Student: The target is a putative transcriptional regulator from Betaproteobacteria.

Target sequence: MQALDIQYALKKAGISQAAIARQVSVSQVTVSYVVAGKTTSRPIAEAIATATGLTLDVLWPGKYPTHTPEASS

Starting nanobody: QVQLQESGGGLVQAGGSLRLSCAASGSISSDYDMGWYRQAPGKEREFVAAILRSGMTIYRDSVKGRFTISRDNAKNTVYLQMNSLKPEDTAVYYCAAIRTAGYQSIIYWGQGTQVTVSS

Predicted complex (target, then binder):
């Protein structure tokens, strides 16, 4: 999703980026960078995913991948 | 497969309190984030509160300080204590469990319980 779409999803969920920042104990700037996909933070990303009811893969495709082992061929 | 059943809804006067329960049938592991969502007539479903696998709690801005989410892993049950209820809290409340493992994340939804706050 684009940053504007994620911002809209949070608005619909009724939780501000400031509230996420306070509840996760990080700066609002850090939350805004995670929303924009400019930095990664699993604790912030999981809070946003849970609040919006969306998954990490929907919100930020490819930003939070689990490395796929090649041994399972 | 996770099955979720909400209970504790009802009619309450403004300023009153209700406690919602979400009982899971089957296994709930520590790998699930748990949440409460609500939907009022003619509105989209909206977030209320969540308790993450880490134990971190997050709340919708309009309910923070009035609602408290908690989890009892021994009983596979999540609770939502709702205090100082307002008419705008009237909605069907849904419990959800979020699995974030593997290639897809899956959300399990309960059937919902009606909460009505009269003025």
């Amino acid at each position: 999703m684009q940053a504007l779409d994620i911002q809209y999803a949070l608005k619909k969920a009724g939780i501000s980026q400031a509230a996420i920042a306070r509840q996760v104990s990080v700066s609002q700037v850090t939350v805004s960078y995670v929303v924009a996909g400019k930095t990664t933070s699993r604790p912030i990303a999981e809070a946003i995913a849970t609040a919006t009811g969306l998954t990490l893969d929907v919100l930020w495709p490819g930003k939070y991948p689990t490395h796929t082992p090649e041994a399972s061929s | 497969q996770v099955q979720l059943q909400e209970s504790g809804g009802g009619l309450v006067q403004a300023g009153g309190s209700l406690r919602l329960s979400c009982a899971a049938s089957g296994s709930i592991s520590s790998d699930y984030d748990m949440g409460w969502y609500r939907q009022a007539p003619g509105k989209e479903r909206e977030f209320v509160a969540a308790i993450l696998r880490s134990g971190m709690t997050i709340y919708r801005d309009s309910v923070k300080g009035r609602f408290t989410i908690s989890r009892d892993n021994a009983k596979n049950t999540v609770y939502l204590q709702m205090n100082s209820l307002k008419p705008e809290d009237t909605a069907v409340y849904y419990c959800a469990a979020i699995r974030t493992a593997g290639y897809q994340s899956i959300i399990y939804w309960g059937q919902g319980t009606q909460v009505t706050v009269s003025s």

All structures and binding outcomes here are computed rather than measured. What does I58S do?

Tutor: The binder's Ile58, in CDR2, rests against target Gln23 and Ala47. Serine brings a large predicted loss, and the mutant cannot be placed reliably on the target. A small polar side chain probably leaves this helical surface uncovered. The starting design remains the baseline.

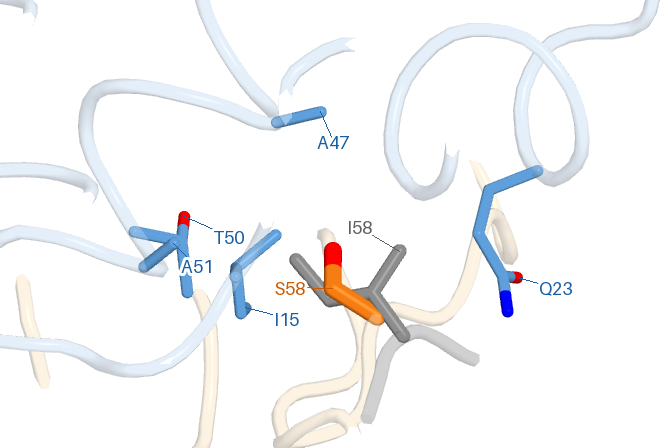
I58S near target Gln23 and Ala47, with the old side chain gray, the new one orange and target residues blue. The close-ups each come from a single predicted structure, whose polar contacts are dashed; the description keeps to bonds found in a majority of the models.

Student: What about L52Y with T57Y?

Tutor: In CDR2, Leu52 lies against target Thr50, while Thr57 grazes target Gln23. The pair is expected to hurt and is dropped. No dependable binding arrangement emerges. Crowding by the rings is plausible, but either could be responsible.

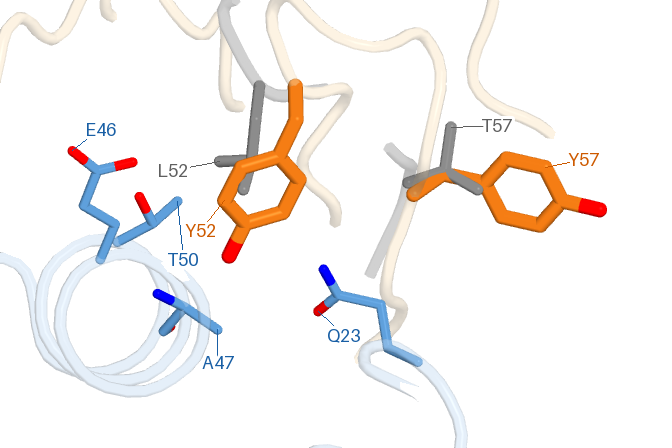
L52Y and T57Y with target Gln23, Glu46, Ala47 and Thr50.

Student: And D33Y together with I58H?

Tutor: Asp33 in CDR1 hydrogen-bonds to target Thr50, and Ile58 meets target Gln23 and Ala47. This mutant is expected to be a much weaker binder, so the baseline stands. Its placement is uncertain. Another polar residue at 58 may be the trouble, though Tyr33 could also contribute.

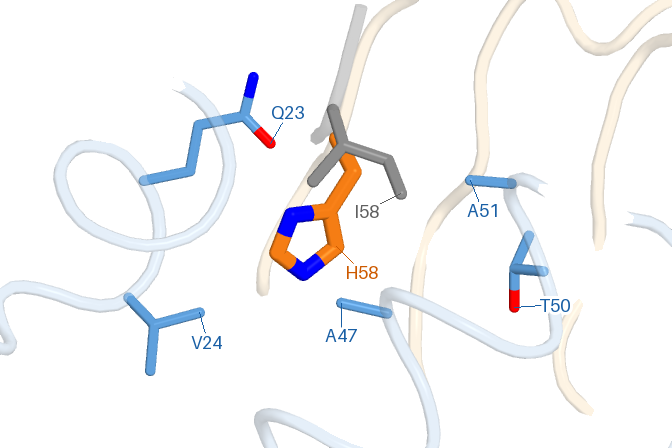
I58H among target Gln23, Val24, Ala47, Thr50 and Ala51.

Student: How do I106H and I107V fare?

Tutor: In CDR3, Ile106 has no consistent target contact, and Ile107 just reaches target Gly53. Together the substitutions give a large predicted gain and become the baseline. His106 brushes target Thr55, and Val107 brushes target Gly53 and Thr55. Elsewhere, the binder's Asp33 trades its hydrogen bond for packing against target Glu46 and Thr50, and framework Tyr37 also settles against that threonine. These modest changes do not readily explain so large an effect.

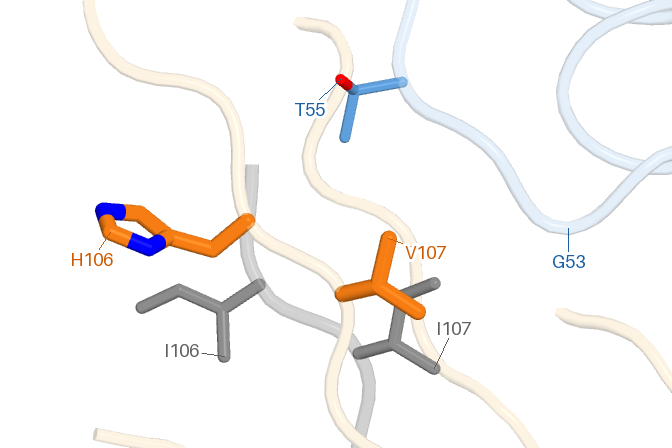
I106H and I107V beside target Gly53 and Thr55.

Student: What happens with I98L and S105T?

Tutor: Within CDR3, Ile98 covers target Thr50 and Gly53, and Ser105 sits against target Thr55. The combination is predicted to be deleterious and is left behind. Leu98 keeps the same partners, but Thr105 only skims the target, and the binder's Asp33 loses its packing on target Thr50. Side-chain shape may matter even when the chemistry hardly changes.

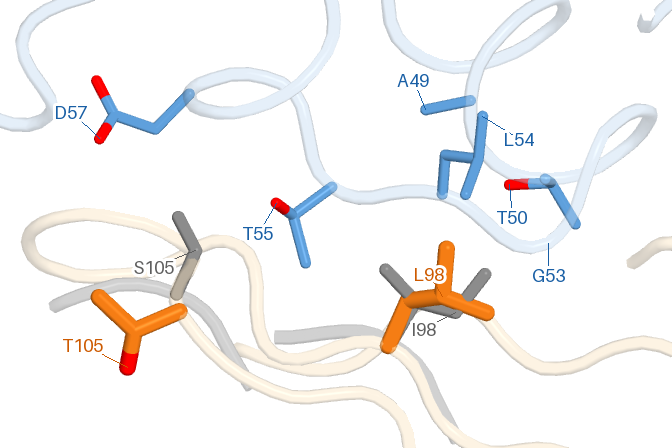
I98L and S105T near target Thr50, Gly53 and Thr55.

Student: What of M34V plus Y103R?

Tutor: Met34 in CDR1 makes no lasting target contact, and Tyr103 in CDR3 lightly touches target Thr66. This pair is expected to help, and both join the baseline. Val34 stays off the target and Arg103 makes the same light touch, so the contacts leave the gain unexplained.

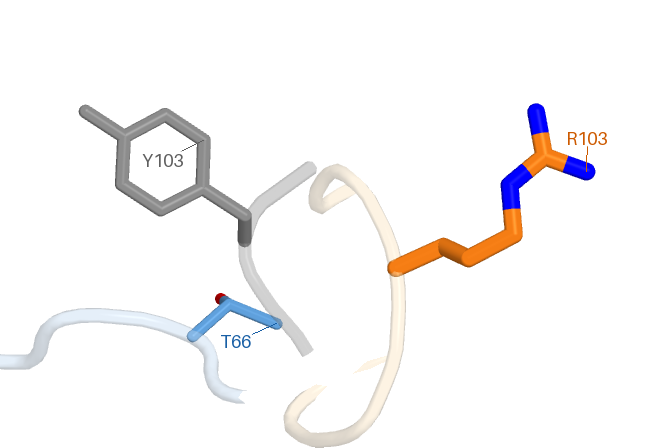
Y103R near target Thr66, with the old binder laid onto the new pose.

Student: How about L52F with Y59H?

Tutor: Leu52 now nestles against target Glu46, Ala47 and Thr50, while Tyr59, also in CDR2, hydrogen-bonds through its backbone to target Gln23. The predicted loss is large, and neither is kept. Phe52 retains leucine's partners, but His59 loses the hydrogen bond and the binder shifts. Either the larger residue at 52 or the loss of tyrosine could unseat CDR2.

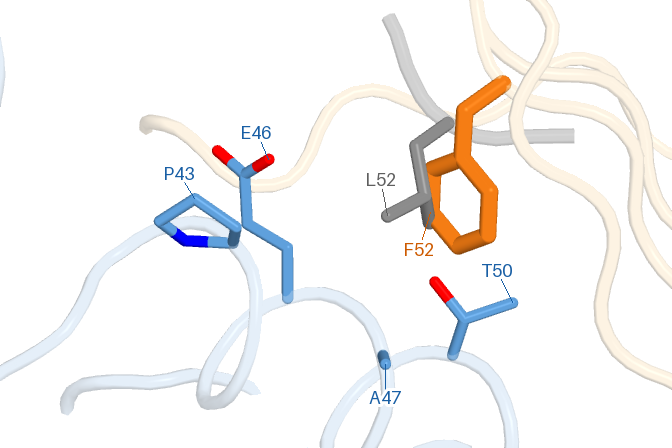
L52F against target Pro43, Glu46, Ala47 and Thr50.

Student: What do D33N and I58W do together?

Tutor: Asp33 lies against target Thr50 and Glu46, close to the latter's negative charge, and Ile58 contacts target Ala47. The mutant is predicted to be neutral, leaving the baseline unchanged. Asn33 hydrogen-bonds to target Thr50, and Trp58 spreads over target Ile15, Ile20, Gln23, Ala47 and Ala51. However, framework Glu44 loses its salt bridge to target Lys12, so gains and losses may cancel.

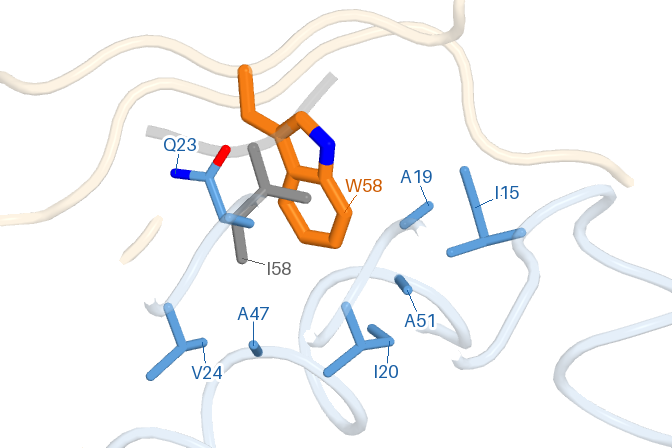
I58W among target Ile15, Ile20, Gln23, Ala47 and Ala51.

Student: And Y59D with S105H?

Tutor: Tyr59 supplies the backbone hydrogen bond to target Gln23, and Ser105 meets target Thr55. These substitutions are expected to hurt badly and are discarded. His105 reaches target Gly53 as well as Thr55, but Asp59 lacks the hydrogen bond and the binder moves. The tyrosine side chain may hold its backbone in position, although this pair cannot establish that.

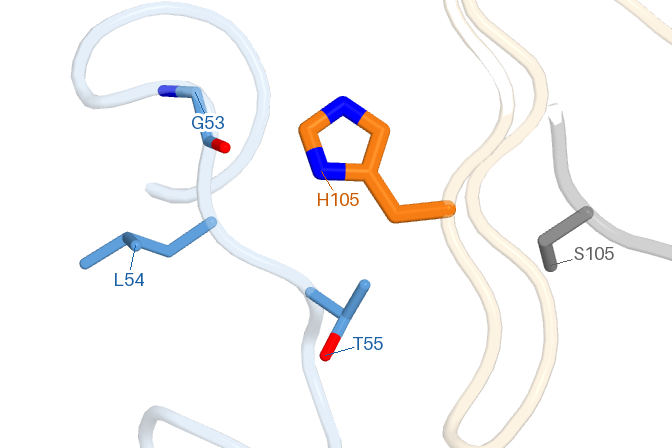
S105H near target Gly53, Leu54 and Thr55, with the old binder laid onto the new pose.

Student: What comes of G102Y and R103H?

Tutor: Both CDR3 residues graze target Thr66, and Gly102 also grazes target His67. The mutant is expected to be a weaker binder, so the baseline holds. Tyr102 packs against both target residues, while His103 loses steady contact. The binder's Thr100 switches its backbone hydrogen bond from target Arg42 to Thr66 and leaves target Glu46. CDR3 may be drawn away from more useful contacts on the helix.

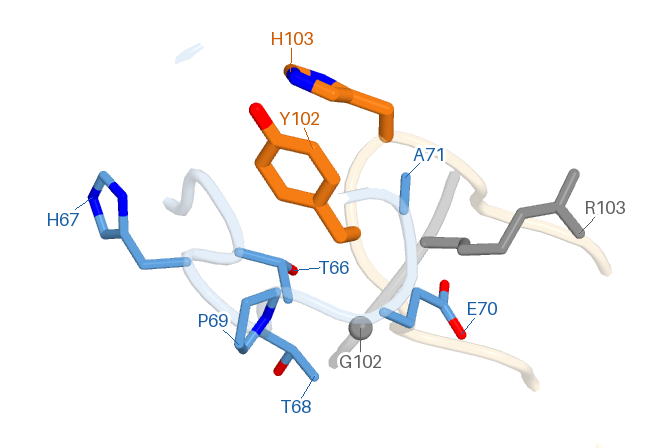
G102Y and R103H beside target Thr66, His67 and Thr68.

Student: How does T57I with R103E compare?

Tutor: Thr57 has only a glancing contact with target Gln23, as Arg103 does with target Thr66. No real change is predicted, and neither is adopted. The new residues keep those faint contacts. Since even a charge reversal is tolerated in this pair, positive charge at 103 is probably not essential.

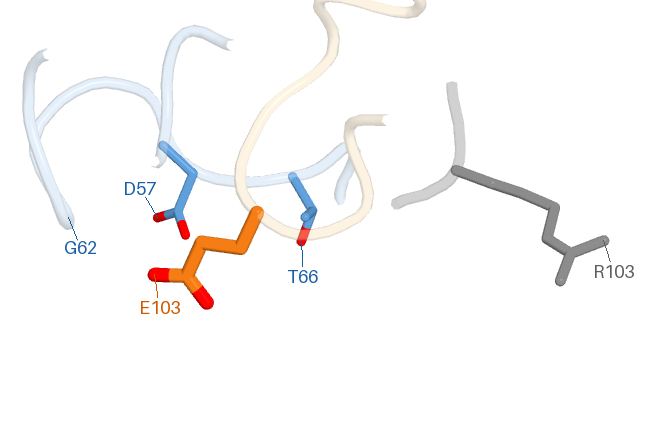
R103E with target Asp57, Gly62 and Thr66, the old binder laid onto the new pose.

Student: What about Y59L and G102L?

Tutor: Tyr59 bonds to target Gln23, and Gly102 skims target Thr66 and His67. The pair is predicted to be strongly deleterious and is set aside. There is no trustworthy pose to read contacts from. Replacing Tyr59 again accompanies a large loss, which suggests it matters, though Leu102 may share the blame.

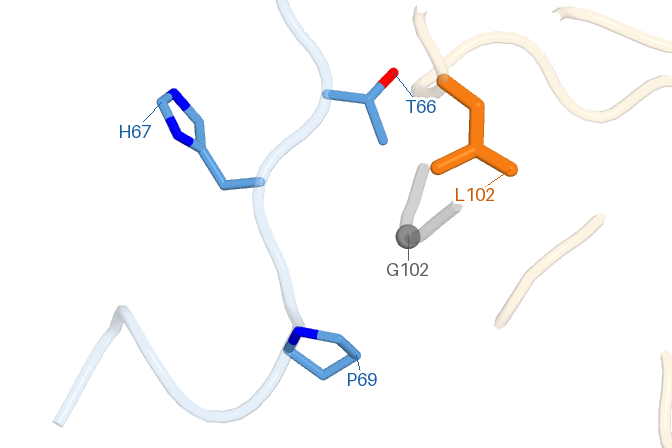
G102L near target Thr66, His67 and Pro69, with the mutant laid onto the earlier design's pose.

Student: And T100S plus H106R?

Tutor: Thr100 in CDR3 makes a backbone hydrogen bond to target Arg42 and leans on target Glu46 and Leu56. His106 brushes target Thr55. The mutant is expected to bind about as well as the baseline, which stays. Ser100 keeps only the Leu56 contact, and Arg106 still brushes Thr55. Either the lost contacts count for little or arginine somehow compensates.

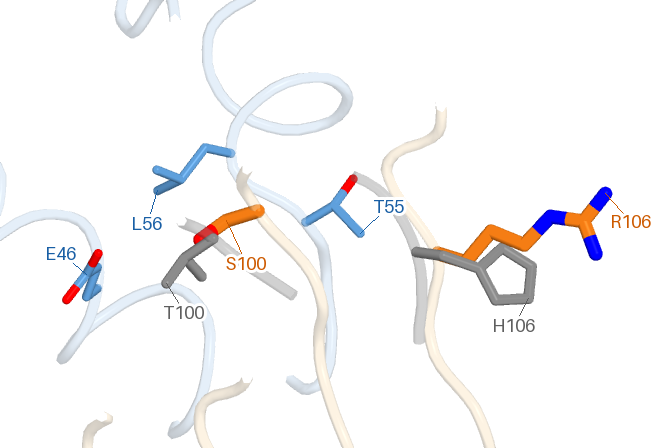
T100S and H106R with target Glu46, Thr55 and Leu56.

Student: What does L52W do alone?

Tutor: Leu52 fits against target Glu46, Ala47 and Thr50. Tryptophan produces a large predicted loss and is rejected. The mutant finds no reliable position on the target. Together with the tyrosine and phenylalanine mutants, this suggests that the helix face accommodates leucine better than an aromatic ring.

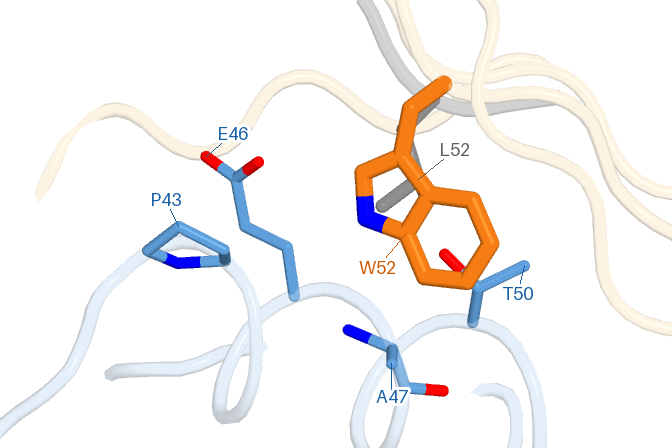
L52W beside target Pro43, Glu46, Ala47 and Thr50.

Student: And D33N by itself?

Tutor: Asp33 touches target Thr50 and the similarly charged Glu46. Asparagine is predicted to be beneficial and enters the baseline. Asn33 still packs against Thr50 and now hydrogen-bonds to Glu46. A neutral amide of similar size probably relieves repulsion while supplying a hydrogen-bond donor. This also suggests that Trp58 offsets the benefit in the earlier pair, despite its broader contacts.

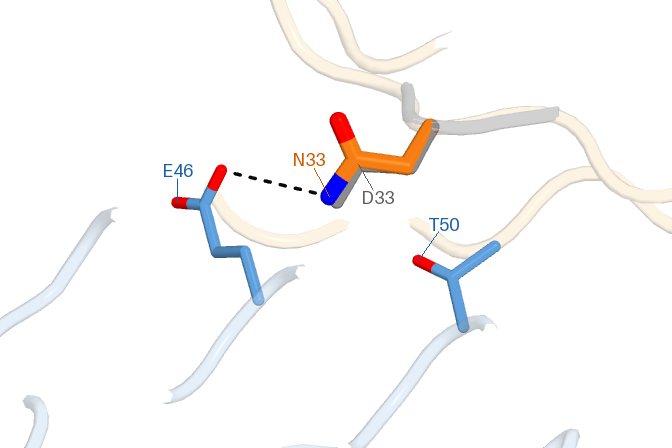
D33N next to target Glu46 and Thr50.

Student: What happens with G35T and Q104N?

Tutor: Gly35 in CDR1 just reaches target Thr50, and Gln104 in CDR3 just reaches target Thr66. This mutant is expected to be a far weaker binder and is not kept. Asn104 loses steady contact, and Thr35 presses against target Thr50. The binder's Asn33 and Ile98 both lose their packing there, and Asn33 moves its hydrogen bond from target Glu46 to Thr50. The added side chain at 35 may displace its neighbours, though its effect is not isolated.

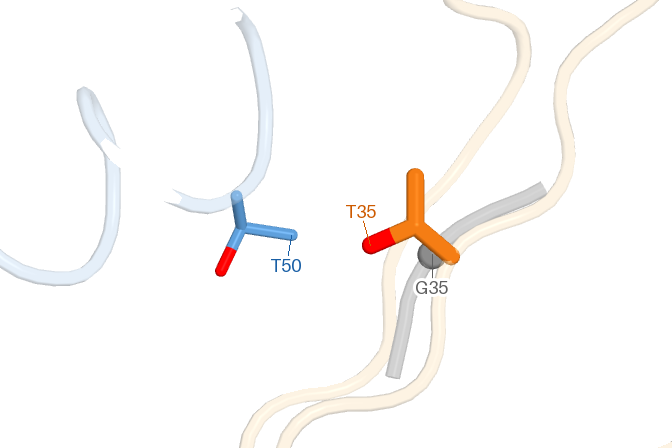
G35T beside target Thr50.

Student: Which design ranks highest overall?

Tutor: The one carrying D33N, M34V, Y103R, I106H and I107V, which is expected to be a much stronger binder than the starting nanobody.

Its sequence: QVQLQESGGGLVQAGGSLRLSCAASGSISSDYNVGWYRQAPGKEREFVAAILRSGMTIYRDSVKGRFTISRDNAKNTVYLQMNSLKPEDTAVYYCAAIRTAGRQSHVYWGQGTQVTVSS

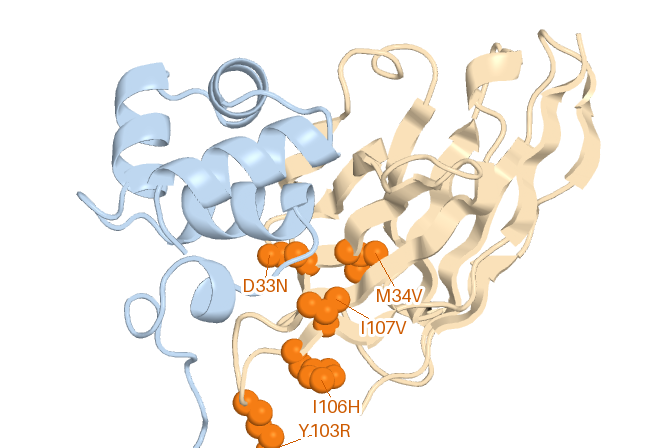
The whole final complex, with the target pale blue, the binder pale orange and side chains that differ from the start as orange spheres.

Student: What does this target want from a binder?

Tutor: The predictions favor a close fit around the target helix bearing Glu46, Ala47 and Thr50, using the binder's aliphatic Leu52, Ile58 and Ile98. Target Glu46 is best met by a neutral donor at binder position 33, alongside a salt bridge from binder Arg53. The framework contributes too: Tyr37 hydrogen-bonds to the backbone of target Thr50, Phe47 covers target Ala13, Ile15 and Ala51, and Glu44 and Asp61 pair with target Lys12 and Arg22, respectively, though none of these is varied.

On the binder, the predictions also favor His106 with Val107 and Val34 with Arg103, but only as pairs and without a clear structural reason. They disfavor serine at 58 and aromatic rings at 52. On evidence from double mutants alone, they favor keeping Tyr59 and Gly35. Throughout, a side chain that touches more of the target brings no predicted gain when contacts elsewhere are lost in exchange.